Interviewer: The target is the putative oxidoreductase YeaE from Escherichia coli: MVGEALTGLRDNVFLVSKVYPWNAGGQKAINACEASLRRLNTDYLDLYLLHWSGSFAFEETVAAMEKLIAQGKIRRWGVF

The starting minibinder is: QPPPDLSEEFTLIVPKRSDGGFLVEANGRLWELRPDEPPVEVTADLIALLLRPGPRASRRFRIGDDFELEITPEDLQ

This is the structural model for those sequences.
Amino acid sequence: MVGEALTGLRDNVFLVSKVYPWNAGGQKAINACEASLRRLNTDYLDLYLLHWSGSFAFEETVAAMEKLIAQGKIRRWGVF
Amino acid sequence: QPPPDLSEEFTLIVPKRSDGGFLVEANGRLWELRPDEPPVEVTADLIALLLRPGPRASRRFRIGDDFELEITPEDLQ
Repeated sequence: MVGEALTGLRDNVFLVSKVYPWNAGGQKAINACEASLRRLNTDYLDLYLLHWSGSFAFEETVAAMEKLIAQGKIRRWGVF
Repeated sequence: QPPPDLSEEFTLIVPKRSDGGFLVEANGRLWELRPDEPPVEVTADLIALLLRPGPRASRRFRIGDDFELEITPEDLQ
């Protein structure tokens, strides 16, 4: 598993995850980020990319990203 | 070798020190991407060997037609 292989190597890599369009906002984006953190065996991502498709109001996307930053779960975010 | 399908979910694993490669995980498969070379599928047990030391230098990678990643020295701190 990639997460197991990264144990002890986390400081050596810059991690980027991009999520499905249907997870690009609100609680779904928070849940998807947390699932990625568990799978990757890490407590943060360096960059979180969203495939924004208009399924969420942009404000819902921004609010979710700001919450994840405040919680220390992502360092930066962007739109794919 | 089929290219990774990056239209949906993926994860990039970018070594902070590298001699030119990085890793993409997509659809349960792991790939090594190097500049101007086709993707090569690899296994997770080889990740430590693939993250060998190299220079901290800006790198630009294109993944498909729709995504380009530039890694700067600040990103590699």

Designer: Every structure and change in binding here is a computer prediction, not a lab measurement.

Interviewer: Take L12->P, L51->V and D75->N. Binder strand residue L12 pairs backbones with target V16, L51 grazes target L9 and V13, and D75 meets target F14 and salt-bridges to R76. How would these swaps change engagement?

Designer: Predicted engagement weakens greatly, and no reliable pose emerges. Proline lacks the backbone NH used in strand pairing, so it is a likely culprit, though it isn't tested alone.

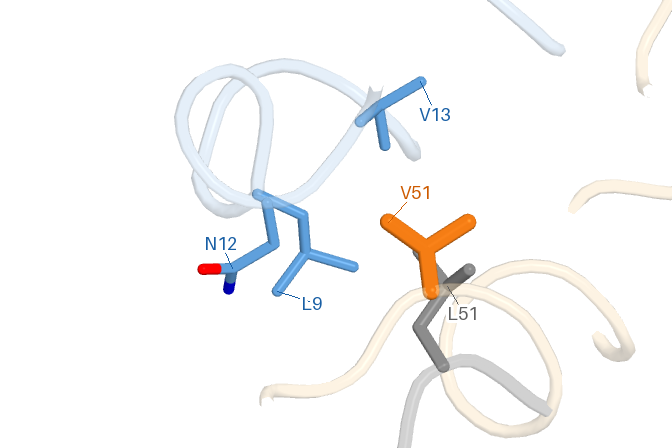
L51->V beside target L9, N12 and V13, with the old side chain gray, the new one orange and target residues blue. These views use one predicted model apiece and draw its polar contacts as dashes; the description keeps to bonds found in a majority of the models.

Interviewer: Next come E8->S, L12->F, V14->G and K16->R. Binder E8 touches target K18 and Y20, L12 and V14 pair with target V16 and F14, and K16 holds target D11, N12 and V13. Is binding preserved, improved or reduced?

Designer: Sharply reduced, in the prediction. F12 keeps its contacts, but S8 loses target Y20, G14 keeps only its backbone bond, and R16 finds no steady partner. That end of the binder's strand probably loosens.

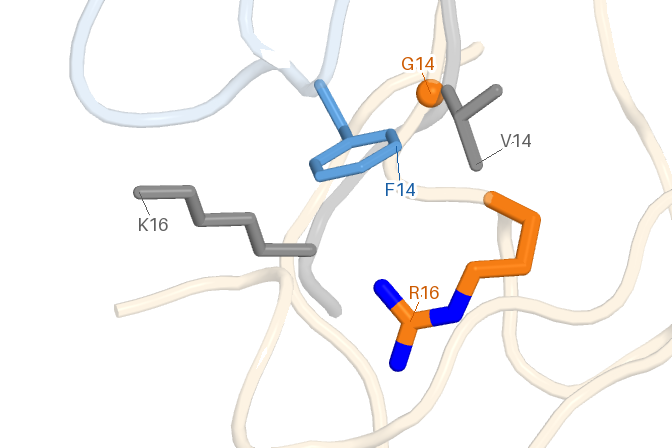
K16->R and V14->G with target F14, the old binder laid onto the new pose.

Interviewer: Binder I71, on the last strand, rests against target F14. Does I71->Y bind better or worse than the template, our best design so far?

Designer: Worse; predicted binding drops. Y71 makes no lasting contact, and binder D75 also leaves target F14. A long, polar-tipped ring seems to fit here less well than compact isoleucine.

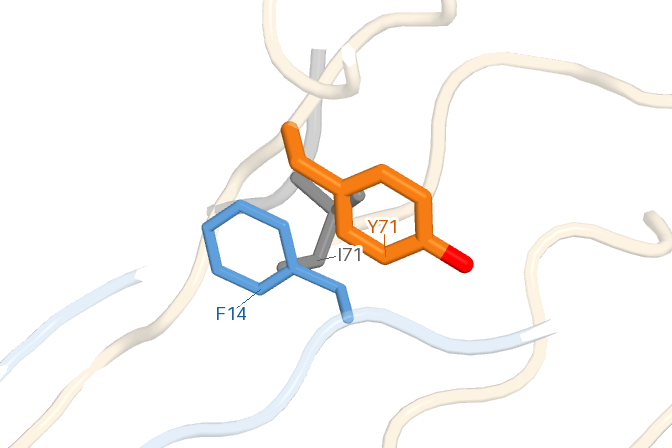
I71->Y beside target F14.

Interviewer: Binder loop residues S7 and E8 hydrogen-bond to target K18, E8 and E9 touch target Y20, and L30 brushes target V2. Would S7->F, E8->I, E9->S and L30->V leave binding unaffected?

Designer: No, it is expected to drop. F7 reaches target W22 and V30 settles against target V2, but both loop bonds to K18 go, as does the bond from binder T11 to target R39. The new nonpolar contacts apparently don't compensate.

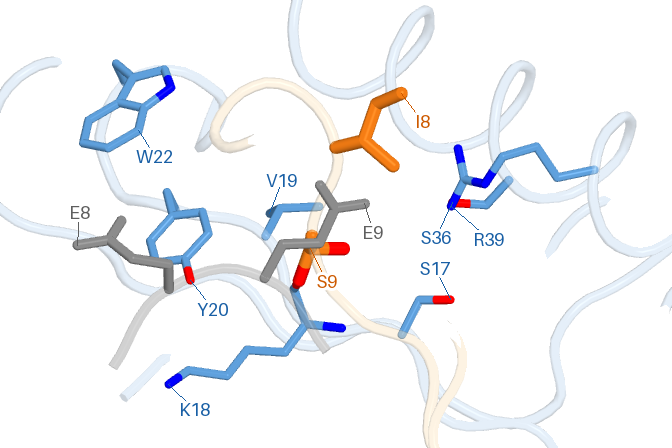
E9->S and E8->I near target K18, Y20, W22 and R39.

Interviewer: Should L6->Q, A44->F, I47->M and D75->T bind worse? Binder L6 skims target K18 and F80, helix residue A44 touches target M1, I47 covers target V2 and A5, and D75 has its salt bridge.

Designer: Yes, far worse by prediction. F44 shifts to target V2 and M47 to target A5 and L6, while Q6 has no stable contact. Uncharged T75 cannot keep the bridge to target R76, which may be part of the cost.

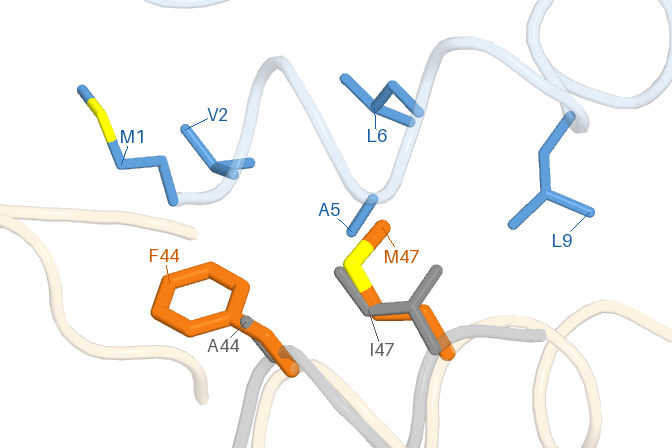
I47->M and A44->F against target M1, V2, A5, L6 and L9.

Interviewer: How would E9->D, F10->L and A44->V change engagement? Binder E9 touches target Y20, F10 pairs with target K18 and leans on F80, and A44 meets target M1.

Designer: Modelled engagement stays about the same, so the template stays. L10 keeps the strand pairing but loses target F80. D9 bonds to the backbone of target Y20, and V44 adds target V2. Gains and losses may cancel.

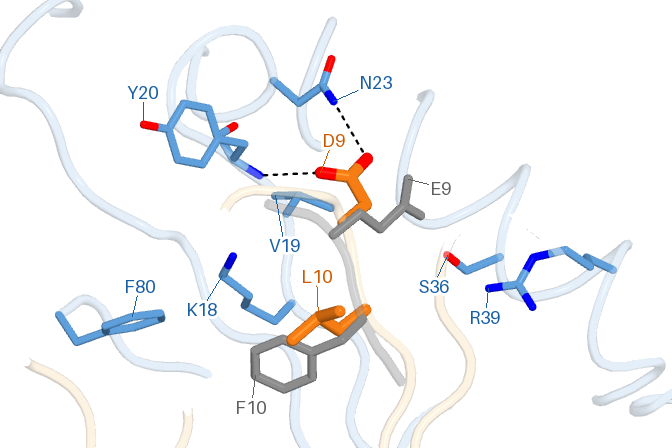
F10->L and E9->D near target K18, V19, Y20 and F80.

Interviewer: Now T11->M, I13->M, F67->A and D75->V. Binder T11 hydrogen-bonds to target S17 and R39, I13 lies on target V13 and L15, F67 covers target L49 and F80, and D75 bridges to target R76. What happens to binding?

Designer: The prediction is a steep reduction, with no trustworthy pose. Losing a hydroxyl, a ring and a charge together could undermine several anchors, but I can't separate their effects.

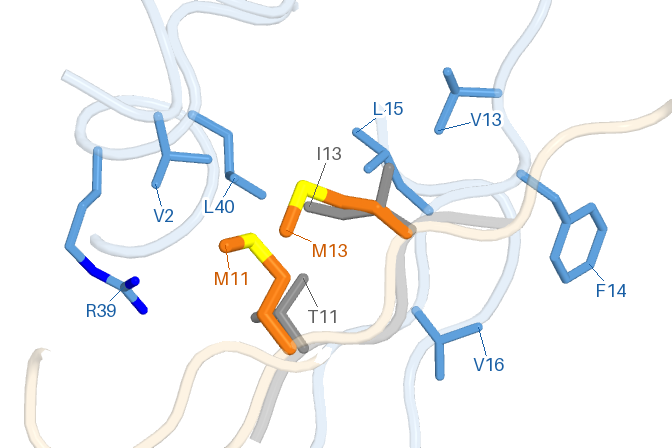
T11->M and I13->M near target V13, L15, R39 and L40.

Interviewer: Binder S7 bonds to target K18, E9 touches target Y20, and A48 grazes target L9. Is a variant with S7->N, E9->Y and A48->I better or worse?

Designer: Worse, as modelled. Y9 lies against target K18 and Y20, and I48 still only grazes L9. N7 loses the bond to K18, a possible cause.

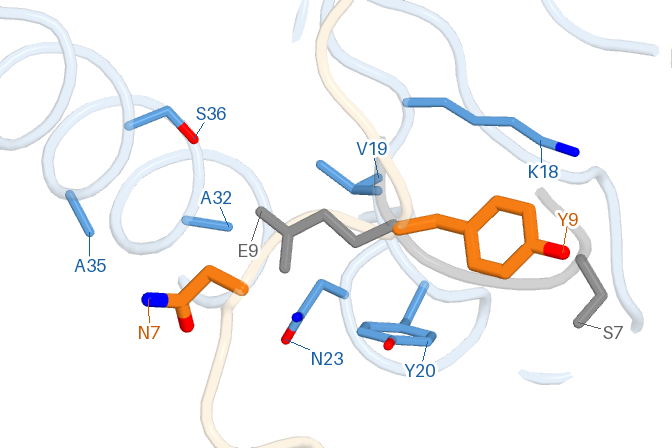
E9->Y and S7->N near target K18, V19 and Y20.

Interviewer: Would E9->Y with A44->W and L51->A leave binding unaffected? The old binder residues touch target Y20, target M1 and, faintly, target L9 and V13, respectively.

Designer: Yes, predicted binding is essentially unaffected. Y9 keeps target Y20, W44 moves to target A5, and A51 makes a backbone bond to target N12. Tyrosine at 9 looks tolerable, hinting that the previous drop involves the other swaps.

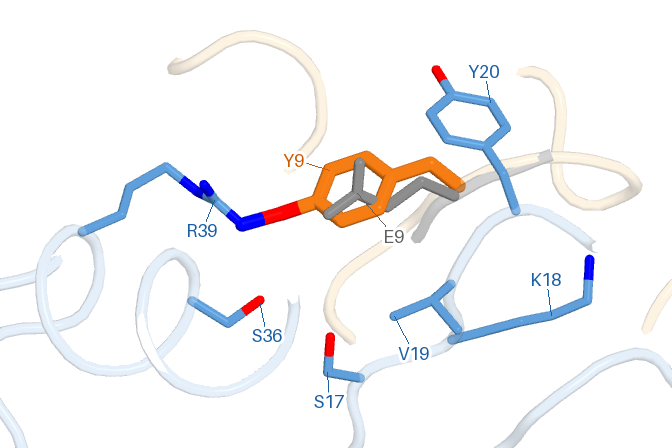
E9->Y near target K18, Y20 and R39.

Interviewer: Consider E9->P, L51->I and S58->A. Binder E9 touches target Y20, L51 only brushes target L9 and V13, and S58 has no regular partner. Should this bind worse?

Designer: No, it should bind better, and it becomes the template. P9 sits against target V19 and Y20, I51 closes on target L9 and V13, and A58 stays free. Binder F10 also gains target L49, and binder L69 gains target F14. Proline may steady the loop while isoleucine fills a nonpolar patch, but neither is isolated.

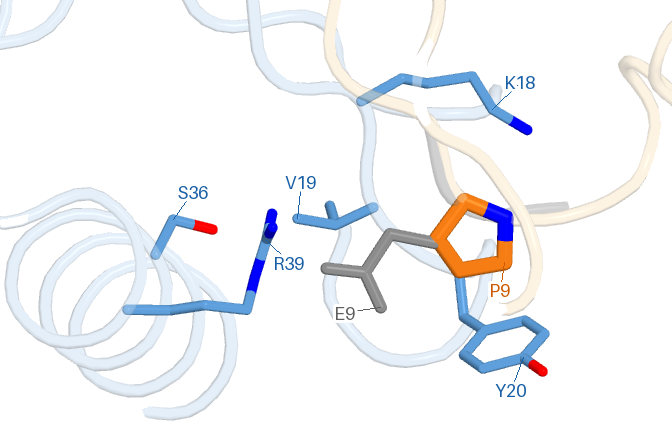
E9->P near target K18, V19 and Y20.

Interviewer: Binder L33, on the third strand, makes no steady target contact. How would L33->M change engagement?

Designer: It strengthens predicted engagement, so M33 joins the template. It has no steady contact either, but binder S7 regains target K18, I13 reaches target V2, and R56 bonds to target D11. Any effect is presumably indirect; the contacts don't show how.

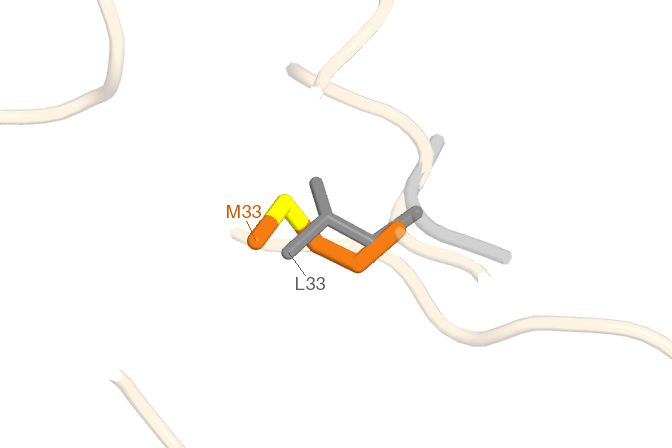
L33->M, with no target residue close enough to draw.

Interviewer: What about L12->A, F67->M, L69->F and D75->Q? Binder L12 lies along target V16, F67 covers target L49 and F80, L69 and D75 touch target F14, and D75 bridges to target R76. Is binding preserved, improved or reduced?

Designer: Greatly reduced, the model predicts. A12 keeps its contacts, but M67 loses target L49, F69 moves to target L47 and L49, and binder F10 loses L49 and F80. Q75 offers only a hydrogen bond to R76. A rearranged hydrophobic cluster and the missing charge could both contribute.

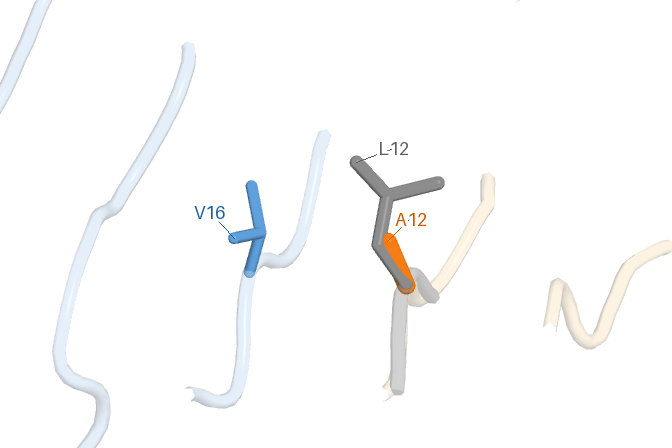
L12->A beside target V16.

Interviewer: Here binder L6 makes a backbone bond to target K18, A48 skims target L9, and P53 rests on target N12. Do L6->Q, A48->V and P53->H bind better or worse?

Designer: Far worse in the prediction, with no dependable pose to explain why. Both variants carrying Q6 fare badly, but each includes other swaps.

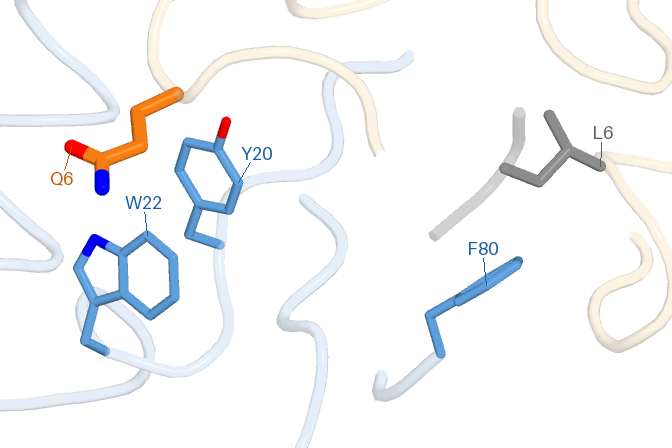
L6->Q near target Y20, W22 and F80, the variant laid onto the earlier design's pose.

Interviewer: Binder E70, on the last strand, has a backbone hydrogen bond with target R76. Would E70->V leave binding unaffected?

Designer: No, computed binding falls steeply. V70 hardly reaches R76, and binder R56 loses target D11. Glutamate's negative charge may suit the nearby arginine, though a lost backbone bond alone doesn't explain so large a drop.

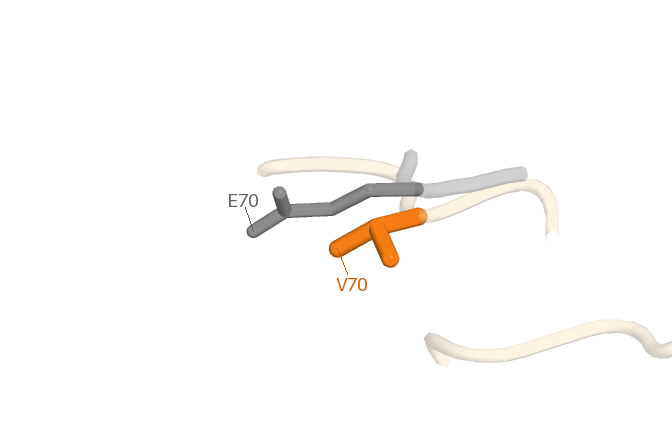
E70->V, with no target residue close enough to draw.

Interviewer: Binder F10 pairs with target K18 and nestles against target L49 and F80. Should F10->Y bind worse?

Designer: Yes, worse than the template by prediction. Y10 keeps K18 but loses L49 and F80. The hydroxyl probably suits this greasy patch poorly, whereas nonpolar leucine is tolerated in an earlier combination.

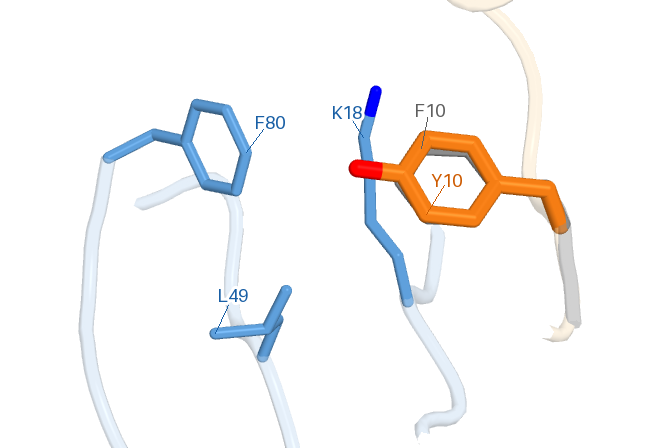
F10->Y beside target K18, L49 and F80.

Interviewer: How would E8->G, E32->R, L46->A and A57->V change engagement? Binder E8 hydrogen-bonds to target K18 and Y20, and the other three have no steady partners.

Designer: Predicted engagement strengthens, and all four are carried forward. G8 keeps only the backbone bond to K18, the other three stay out of contact, and binder S7 gains a backbone bond to target H51. Glycine may let the loop settle differently, but other contacts are lost, and no swap can take the credit.

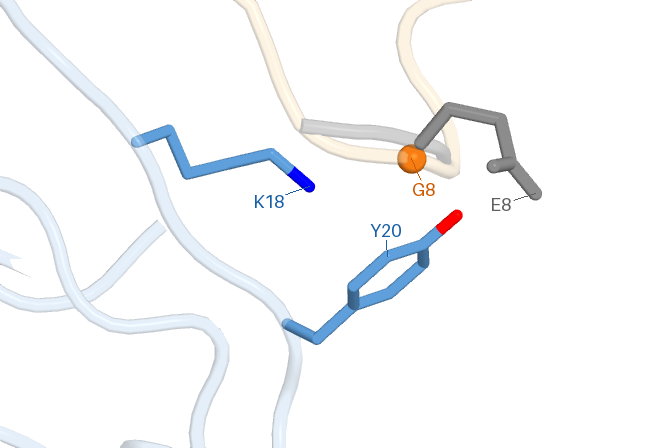
E8->G beside target K18 and Y20.

Interviewer: Which design is best overall?

Designer: That last variant, predicted to bind far better than the start, with a confidently modelled interface. It carries E8->G, E9->P, E32->R, L33->M, L46->A, L51->I, A57->V and S58->A: QPPPDLSGPFTLIVPKRSDGGFLVEANGRLWRMRPDEPPVEVTADAIALLIRPGPRVARRFRIGDDFELEITPEDLQ

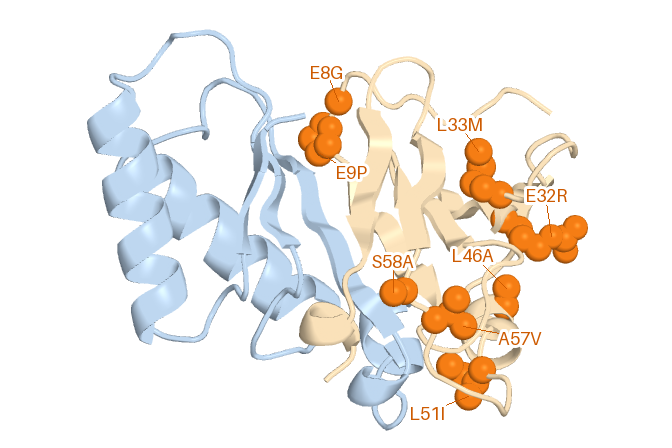
The whole final complex, with the target pale blue, the binder pale orange and side chains that differ from the start as orange spheres.

Interviewer: So what does this target want from a binder?

Designer: The predictions favor a paired strand, with binder F10, L12 and V14 bonding to the backbones of target K18, V16 and F14. The binder loop before it also holds K18 through its backbone, and accommodates glycine at 8 and proline at 9.

They favor nonpolar side chains around that strand: binder F10 and F67 on target L49 and F80, L69 and I71 on target F14, I47 on target V2 and A5, and I51 on target L9. Polar partners complete the fit, with binder T11 and E25 at target R39, K16 and R56 at target D11, and E70 and D75 at target R76.

The clearest things to avoid are tyrosine at binder 10 or 71 and valine at 70, each of which lowers predicted binding alone. Proline or glycine within the paired strand and loss of the charge at 75 also look risky, though those appear only alongside other swaps.